Side-chain requirements of a nanobody interface on an AbiEi antitoxin domain

The surface covered by the binder was made up of helices, loops and a small piece of strand, and it mixed nonpolar side chains with serines, glycines and a few larger polar residues. It belonged to the target, a bacterial AbiEi antitoxin C-terminal domain-containing protein. The binder was a nanobody of 113 residues. All structures and outcomes described here were computed, and none was measured.

Target sequence: MSTAQNVREHVERNPVRRFISPASIPGSRRAVDCEMSRLAAAGEVVRVRKGLYWKGPKTRAGMPLPRPSEVALEIAGLGSGPSGLSAAQSLGLSTQVPAIEQVAVAGRVPAPIVGVRFVSRSIERRIAGLHPVEVALLEVLRAGPGVVEAPWSDVAGAARRLAESGAIRPELLAQQLARDYHVAARGRFDELGLDQAVRA

Starting binder sequence: QVQLQESGGGLVQPGGSLRLSCAASGTTRILKVMGWYRQAPGKERELVASIFSGGFTSYAESVEGRFTISRDNVKNTLYLQMNSLKPEDTAMYYCRDILRGSWGQGTQVTVSS

Predicted structure:
Amino acid sequence: MSTAQNVREHVERNPVRRFISPASIPGSRRAVDCEMSRLAAAGEVVRVRKGLYWKGPKTRAGMPLPRPSEVALEIAGLGSGPSGLSAAQSLGLSTQVPAIEQVAVAGRVPAPIVGVRFVSRSIERRIAGLHPVEVALLEVLRAGPGVVEAPWSDVAGAARRLAESGAIRPELLAQQLARDYHVAARGRFDELGLDQAVRA
Amino acid sequence: QVQLQESGGGLVQPGGSLRLSCAASGTTRILKVMGWYRQAPGKERELVASIFSGGFTSYAESVEGRFTISRDNVKNTLYLQMNSLKPEDTAMYYCRDILRGSWGQGTQVTVSS
Repeated sequence: MSTAQNVREHVERNPVRRFISPASIPGSRRAVDCEMSRLAAAGEVVRVRKGLYWKGPKTRAGMPLPRPSEVALEIAGLGSGPSGLSAAQSLGLSTQVPAIEQVAVAGRVPAPIVGVRFVSRSIERRIAGLHPVEVALLEVLRAGPGVVEAPWSDVAGAARRLAESGAIRPELLAQQLARDYHVAARGRFDELGLDQAVRA
Repeated sequence: QVQLQESGGGLVQPGGSLRLSCAASGTTRILKVMGWYRQAPGKERELVASIFSGGFTSYAESVEGRFTISRDNVKNTLYLQMNSLKPEDTAMYYCRDILRGSWGQGTQVTVSS
């Protein structure tokens, strides 16, 4: 098969609203990059930055760009998720829309992204494979009541629902907080009572 | 109370695609954390994909790279694009408002020749 055909098939199989890294596609780098450029010109993908493409939905106005937070999570990788007010908003605990999205990353902060502020957290979050929603909860517990618009007890309710659904793993989060020297976050997690909430 | 209605299921051959929809009613606000679950006969219901209001998503390992969760906040509708379907994807698929615990009634997906 030609490299161009391999690239086309890779893009066709890629789900909509997903990123594509040309480095993951077999073939010479020049040939892969050339075909990715042709597909971008044809409106089949959008080039987000060097080495990163996006397959968005096709609309009459073209293919929309991914949100800055989506780009941030892609380049920050496993163990990253929203922080601060962005975390509260993403969990439905605030209606405020921050001008700059905050993203917590496991380890070293990546290259800047317009509209995103990165904060560094323990690499242990990546090692544990935390999902973005798990990071969001940890970050709300870290930030405290100032980032939520509702009574703080709503955080406990949200956490219980997430645990009951399987979207968060309370034992894994407890392990992360035991390694974290953020005393307030650990205390707030303990107050959630998630070992009891799983039975509800 | 939020009411969720799934659609888009059906019979499809292996390798095919389906797009599931989940319309939310009984609320005007954007549902913040939503998920798709599936339940095969004799199995427990499992989380397949989730999305929350920052656009962040998560997927079960068994569907990673093949399924994509998304939503349209204007239509208050959750989607699951399922590509490269396999017989083991055969299940009743449910959408859920994870934070409130609401479930839809489900839509059947059957992957068979």

Residues are numbered sequentially along each chain, without an antibody numbering scheme. At each step a script edited the binder, and the variant was compared with the working design, the best found up to that point. The starting design had no reliably modelled position on the target.

1. The edits were F to W at position 52 and G to D at position 55, both in CDR2. The predicted interaction between the target and this variant suffered. Neither it nor its parent could be placed with confidence, so no contact explained the effect of the larger ring or the added charge. The starting design was retained.

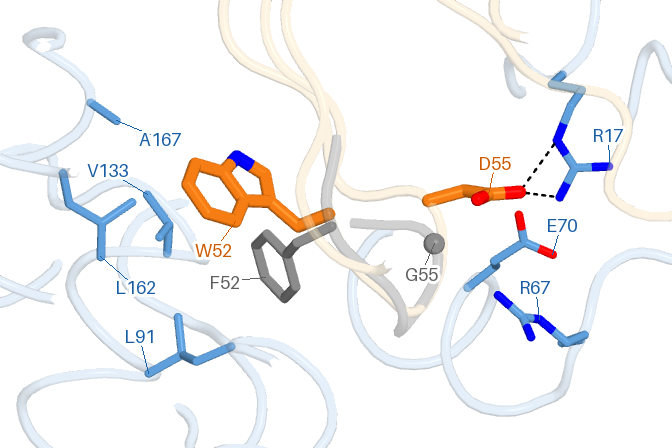
The edits at binder positions 52 and 55 are shown with target residues including L91, V133 and L162, with old side chains in gray, new ones in orange and the target's in blue. In every panel, a dashed line is a polar contact in that particular model; some don't hold up in repeat predictions, and the text doesn't count them.

2. V to Y at position 33, in CDR1, was combined with I to F at position 98, in CDR3. The variant was predicted to bind the target about equally. Contacts could now be assigned: Y33 lay against target V133, L162 and A167, while F98 rested on target S165 and made a backbone hydrogen bond to target R161. Although tyrosine had found nonpolar partners, the design was no better overall, and neither edit was kept.

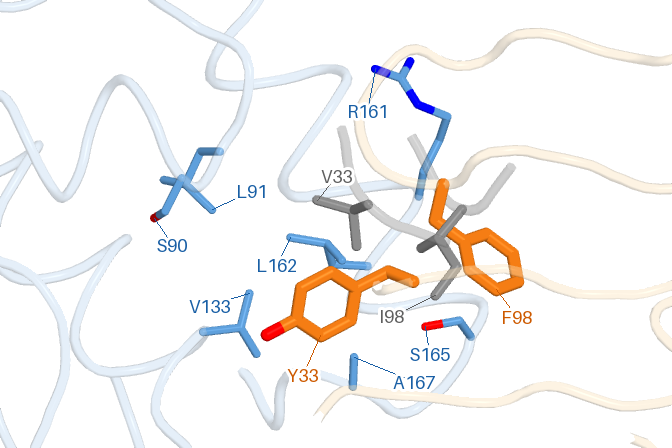
The edits at binder positions 33 and 98 are shown with target V133, R161, L162, S165 and A167.

3. The edits were F to Y at position 52 and L to Y at position 99, in CDR3. Their predicted effect was to reduce binding. The variant, like its parent, lacked a dependable pose, which left the cost of the tyrosines unexplained. Both were discarded.

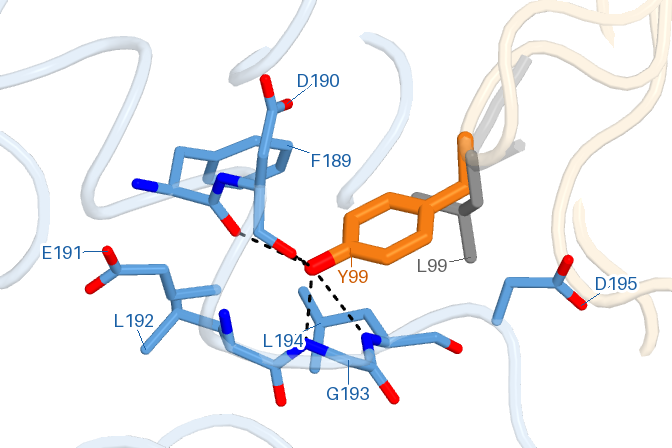
L to Y at binder position 99 is shown near target F189 to D195, with the old binder laid onto the new pose.

4. With F to W at position 56 and S to H at position 58, both in CDR2, the binder appeared in the model to bind more tightly. A defined interface replaced the uncertain one. W56 spread over target S69, G81, P82, V103 and P132, and H58 both stacked against target H131 and hydrogen-bonded to it. Glycine and proline offer shallow surfaces that suit a broad indole ring, and histidine can combine ring contact with polar bonding. Either edit could have contributed, and both entered the working design.

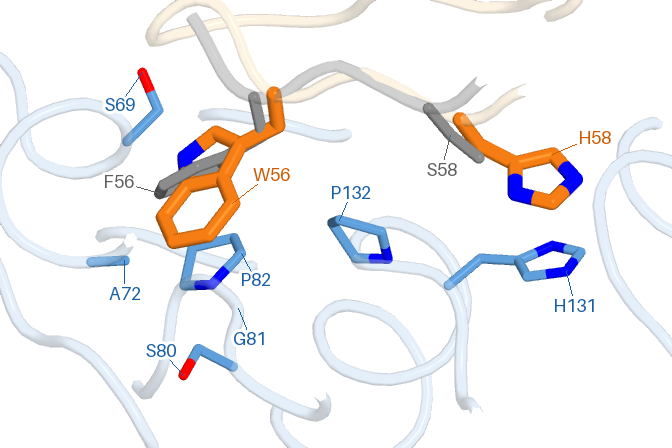
The edits at binder positions 56 and 58 are shown with target S69, G81, P82, H131 and P132.

5. G to N at position 54, in CDR2, was paired with R to I at position 96, in CDR3. The predicted interaction was essentially unaffected. N54 kept the backbone hydrogen bond that glycine had made to target S69. R96 had stood near target R161, another positive charge, whereas I96 only grazed target S165. Any relief of repulsion may have been offset, since binder L99 left target A158 and binder R100 lost its backbone bond to target R161. The working design was unchanged.

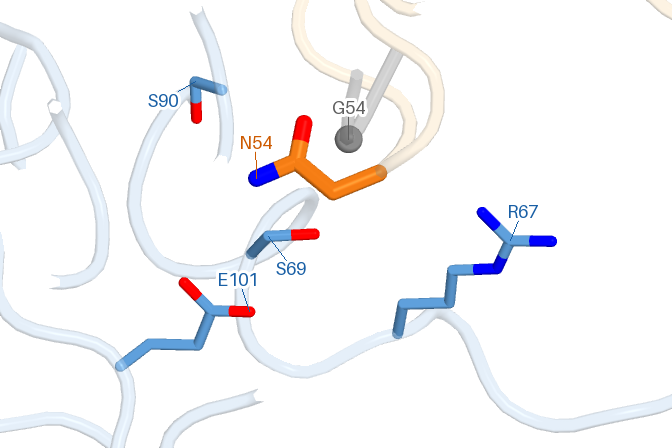
G to N at binder position 54 is shown with target R67, S69, S90 and E101.

6. The edits were F to Y at position 52 and L to R at position 99. The variant was predicted to bind far worse, and it could no longer be placed reliably. F52 had occupied a largely nonpolar site formed by target P82, S90, P132, V133 and A136, and L99 had rested on target A158 and L162. Burying a hydroxyl or a charge at such sites would plausibly be costly, although the two effects could not be separated. Both edits were dropped.

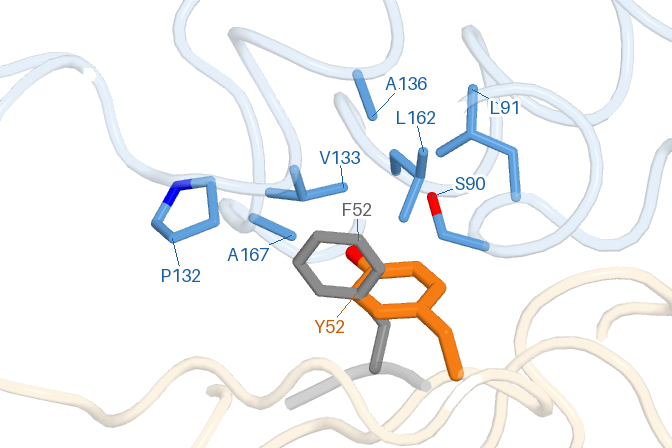
F to Y at binder position 52 is shown with target S90, L91, P132, V133 and A136.

7. T to S at position 28, in CDR1, accompanied R to S at position 100, in CDR3. Together they boosted predicted binding. Position 28 made no lasting contact in either form, and S100 merely brushed target R161, to which R100 had made a backbone hydrogen bond. The contacts therefore did not explain the gain, though removing a positive charge near a target arginine may have helped. Both edits were carried forward.

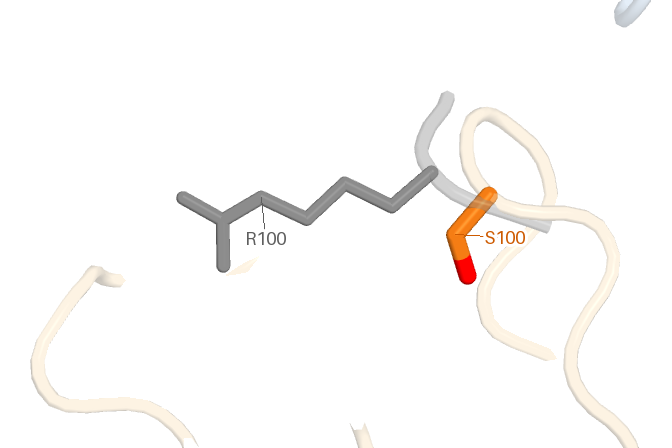
R to S at binder position 100 is shown, with no target residue close enough to be drawn.

8. With K to F at position 32, in CDR1, and W to F at position 56, the modelled binder held the target much less tightly. F32 lay on target G92, as lysine had. W56 had covered target P68, S69, A72, G81, P82, V103 and P132, but F56 reached only L73, P82 and P132. Binder G54 also lost its bond to target S69, and a new hydrogen bond from binder Y59 to target R18 did not compensate. The smaller ring at 56 was the likelier cause, and neither edit was kept.

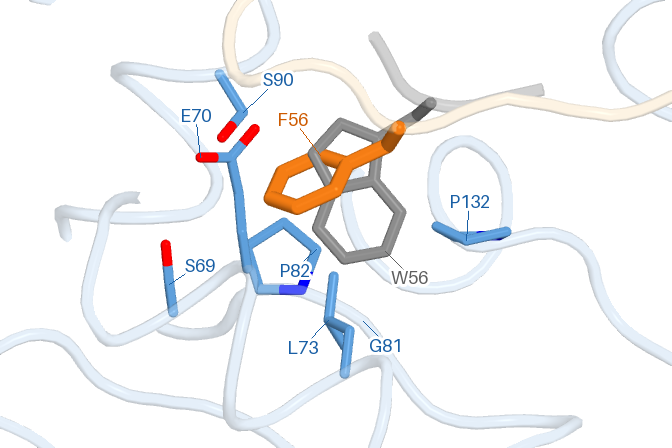
W to F at binder position 56 is shown with target S69, L73, G81, P82 and P132.

9. The edits, both in CDR3, were I to L at position 98 and G to L at position 101. The predicted interaction suffered greatly. I98 had sat firmly against target L162 and S165, whereas L98 only skimmed these and their neighbours. L101 gained contact with target R161, but framework residue L47 came away from target A167. The altered branching at 98 or the loss of glycine's flexibility at 101 may have unseated the loop. The working design stood.

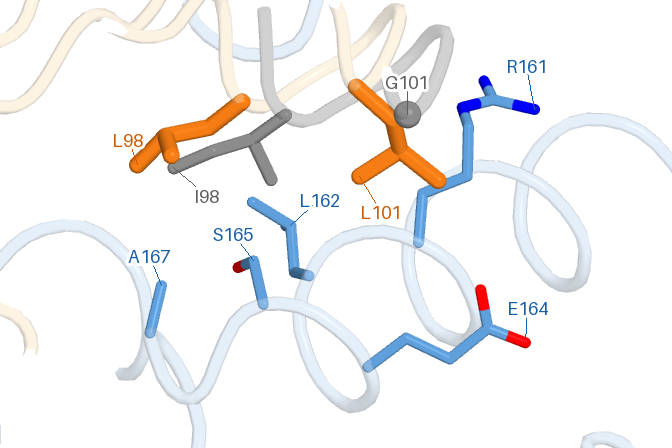
The edits at binder positions 98 and 101 are shown with target R161, L162, S165 and A167.

10. K to S at position 32 was combined with G to Q at position 54. The variant was expected to bind about equally. S32 hydrogen-bonded to the backbone of target G92, where lysine had simply rested. Q54 exchanged glycine's backbone bond to target S69 for one to R67, and also bonded to target Q89 and S90. These polar bonds brought no net benefit, perhaps because they only replaced bonds to water, and the edits were not adopted.

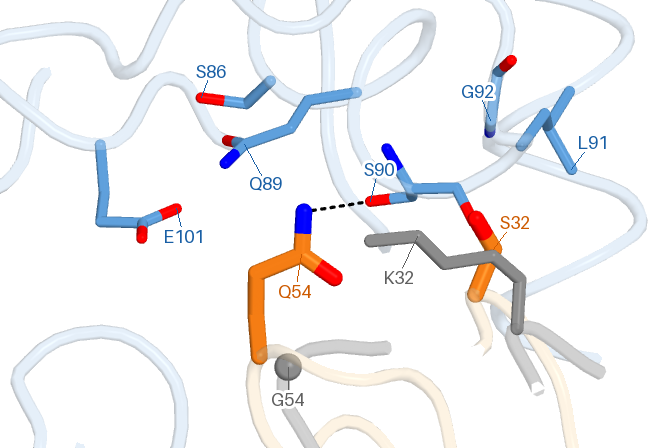
The edits at binder positions 32 and 54 are shown with target Q89, S90, L91 and G92.

11. The edits were K to V at position 32 and G to V at position 55. They left predicted binding much as it was, although the binder shifted on the target. V32 gave up target G92 for a faint contact with S90, and V55 met target R18, where glycine had grazed S69. Framework residue Y37 lost its hydrogen bond to the backbone of target S165, and binder S50 took over that role. One set of contacts seemed to have been traded for an equivalent set, and the working design was retained.

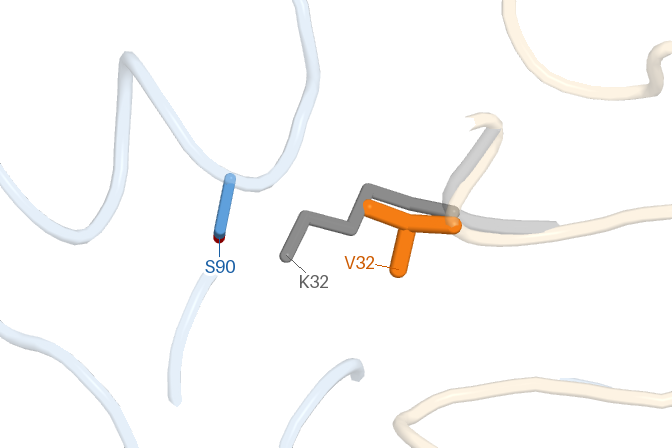
K to V at binder position 32 is shown with target S90, with the old binder laid onto the new pose.

12. With I to V at position 30, in CDR1, and F to L at position 52, the binder was predicted to bind more tightly. Position 30 had no persistent contact before or after. L52 kept target P82, P132 and V133 but gave up phenylalanine's contacts with S90, L91 and A136. Meanwhile W56 moved from target P68 and A72 toward L73 and S80, and L99 gained target L91. The smaller nonpolar residue may have let its neighbours settle better, though its effect was not isolated. Both edits joined the working design.

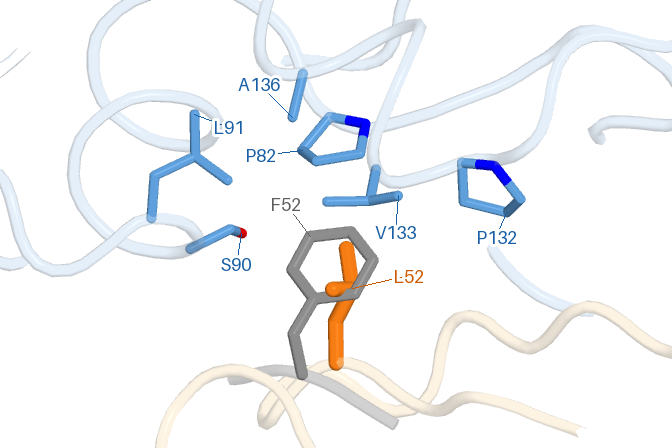
F to L at binder position 52 is shown with target P82, S90, L91, P132, V133 and A136.

13. The edits were L to F at position 52 and L to N at position 99. The predicted interaction suffered severely, and no trustworthy pose remained. L52 had contacted target P82, P132 and V133, and L99 had contacted target L91, A158 and L162. Because F52 had supported a defined interface earlier, suspicion fell mainly on the short, polar asparagine at a nonpolar site. Neither edit was kept.

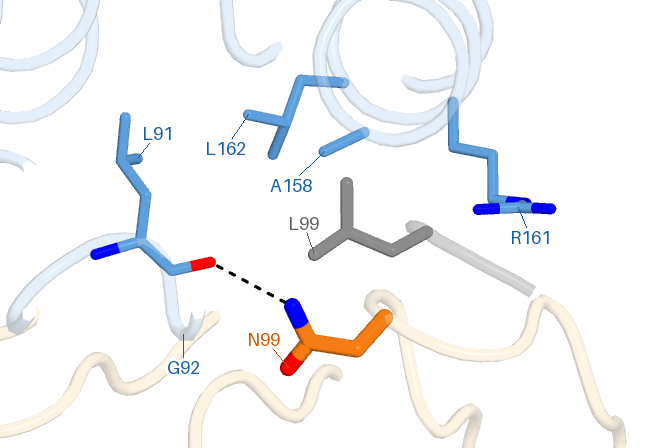
L to N at binder position 99 is shown with target L91, A158, R161 and L162.

14. L to S at position 99 was paired with S to R at position 100. The variant was predicted to bind far worse. S99 made a backbone hydrogen bond to target R161 but lost leucine's packing against L91, A158 and L162. R100, like serine, hardly touched target R161, and L52 slipped off target P82. Lost nonpolar contact and the restored positive charge could both have contributed, and the edits were dropped.

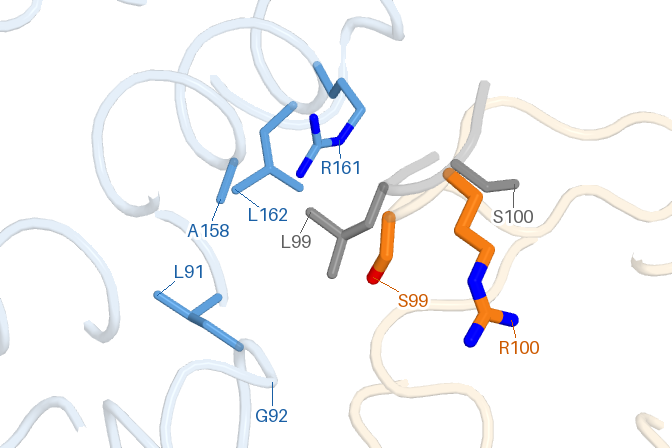
The edits at binder positions 99 and 100 are shown with target L91, A158, R161 and L162.

15. The edits were R to S at position 96 and L to Q at position 99. Their computed effect was to leave binding about as it was. S96 lost arginine's contact with target S165, and Q99 replaced leucine's packing with a backbone bond to target R161, much as serine had. Here, however, binder V33 reached target L91 and Y37 gained a hydrogen bond to target S165. These gains, or glutamine's greater length, may have compensated, so a polar residue at 99 was not always costly. The working design was unchanged.

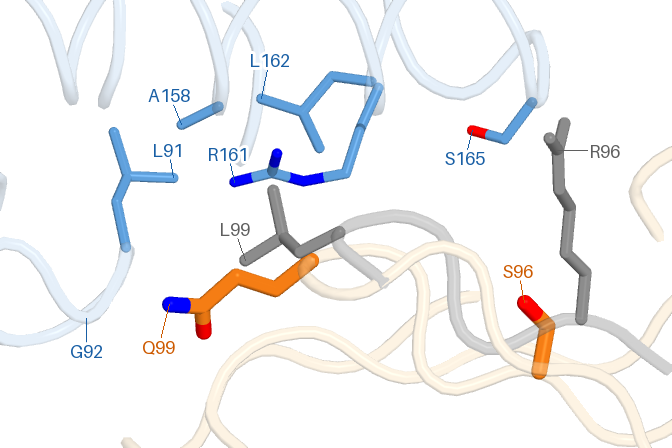
The edits at binder positions 96 and 99 are shown with target L91, A158, R161, L162 and S165.

16. With V to M at position 33 and L to V at position 99, the binder appeared in the model to bind much less tightly. M33 packed against target L91 and L162, where V33 had only brushed S90 and L162. V99 lost leucine's contacts and scarcely reached target R161, while binder L52, W56 and I98 each lost part of their packing. Nonpolar character alone thus seemed insufficient at 99, although methionine may also have crowded the site. Both edits were discarded.

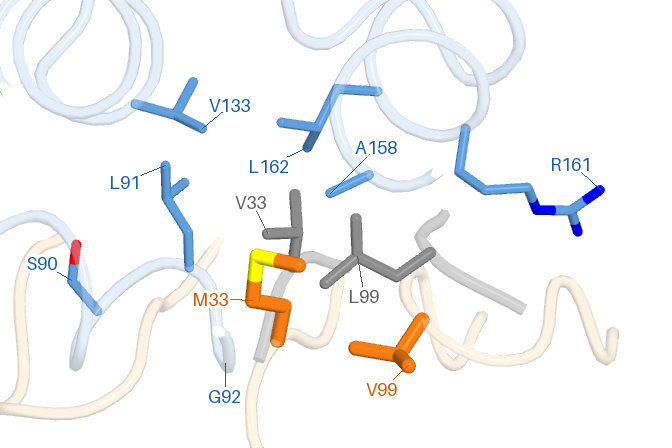
The edits at binder positions 33 and 99 are shown with target L91, V133, A158, R161 and L162.

17. The edits were V to Y at position 33 and W to F at position 56. The predicted interaction suffered. Y33 exchanged valine's light contacts for packing on target V133, L162 and A167, but binder I98 lost target L162 and S165, and L47 lost A167, which suggested competition for the same surface. F56 kept much of tryptophan's footprint and gained target S69, but missed A76 and S80. Neither edit was adopted.

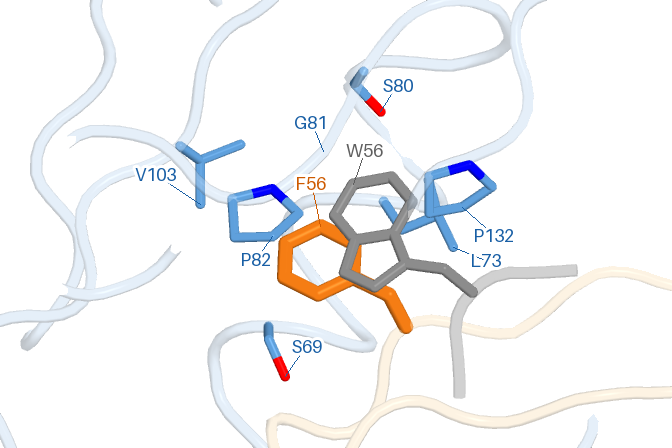
W to F at binder position 56 is shown with target S69, L73, S80, G81, P82, V103 and P132.

The best design was the one produced at step 12. It carried S28, V30, L52, W56, H58 and S100, had a confidently modelled interface, and was predicted to bind far better than the starting design.

Final binder sequence: QVQLQESGGGLVQPGGSLRLSCAASGTSRVLKVMGWYRQAPGKERELVASILSGGWTHYAESVEGRFTISRDNVKNTLYLQMNSLKPEDTAMYYCRDILSGSWGQGTQVTVSS

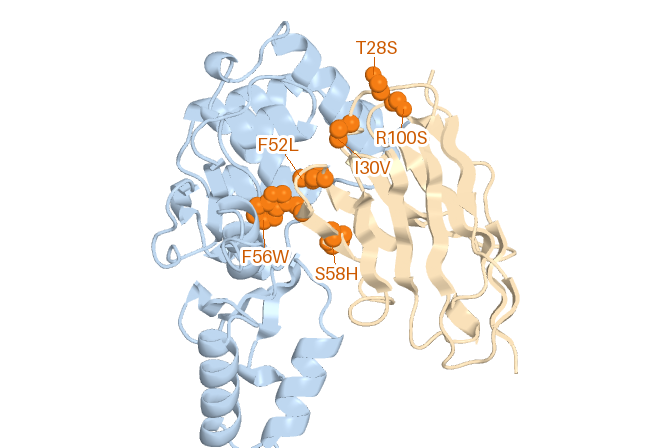
The whole final complex is shown with the target in pale blue, the binder in pale orange and the side chains that differ from the start as orange spheres.

On this target, the predictions favored nonpolar packing from both CDR2 and CDR3. In CDR2 they favored a broad tryptophan at 56 over target L73, A76, S80 to P82, V103 and P132, a compact leucine at 52 against target P82, P132 and V133, and a hydrogen-bonding histidine at 58 beside target H131. In CDR3 they favored isoleucine at 98 on target L162 and S165, leucine at 99 on target L91, A158 and L162, and serine over arginine at 100. Framework residues Y37 and L47 completed the interface at target S165 and A167. Binder R96 also lay on target S165 but appeared replaceable, and extra hydrogen bonds from positions 32 and 54 brought no predicted gain.

The predictions argued against phenylalanine at 56, rings larger than phenylalanine at 52, and leucines together at 98 and 101. They also disfavored both shorter and much larger residues at 99, where only glutamine was tolerated in place of leucine, and they showed no benefit from added bulk at 33. Because every edit was made as part of a pair, these preferences for individual positions remained inferences.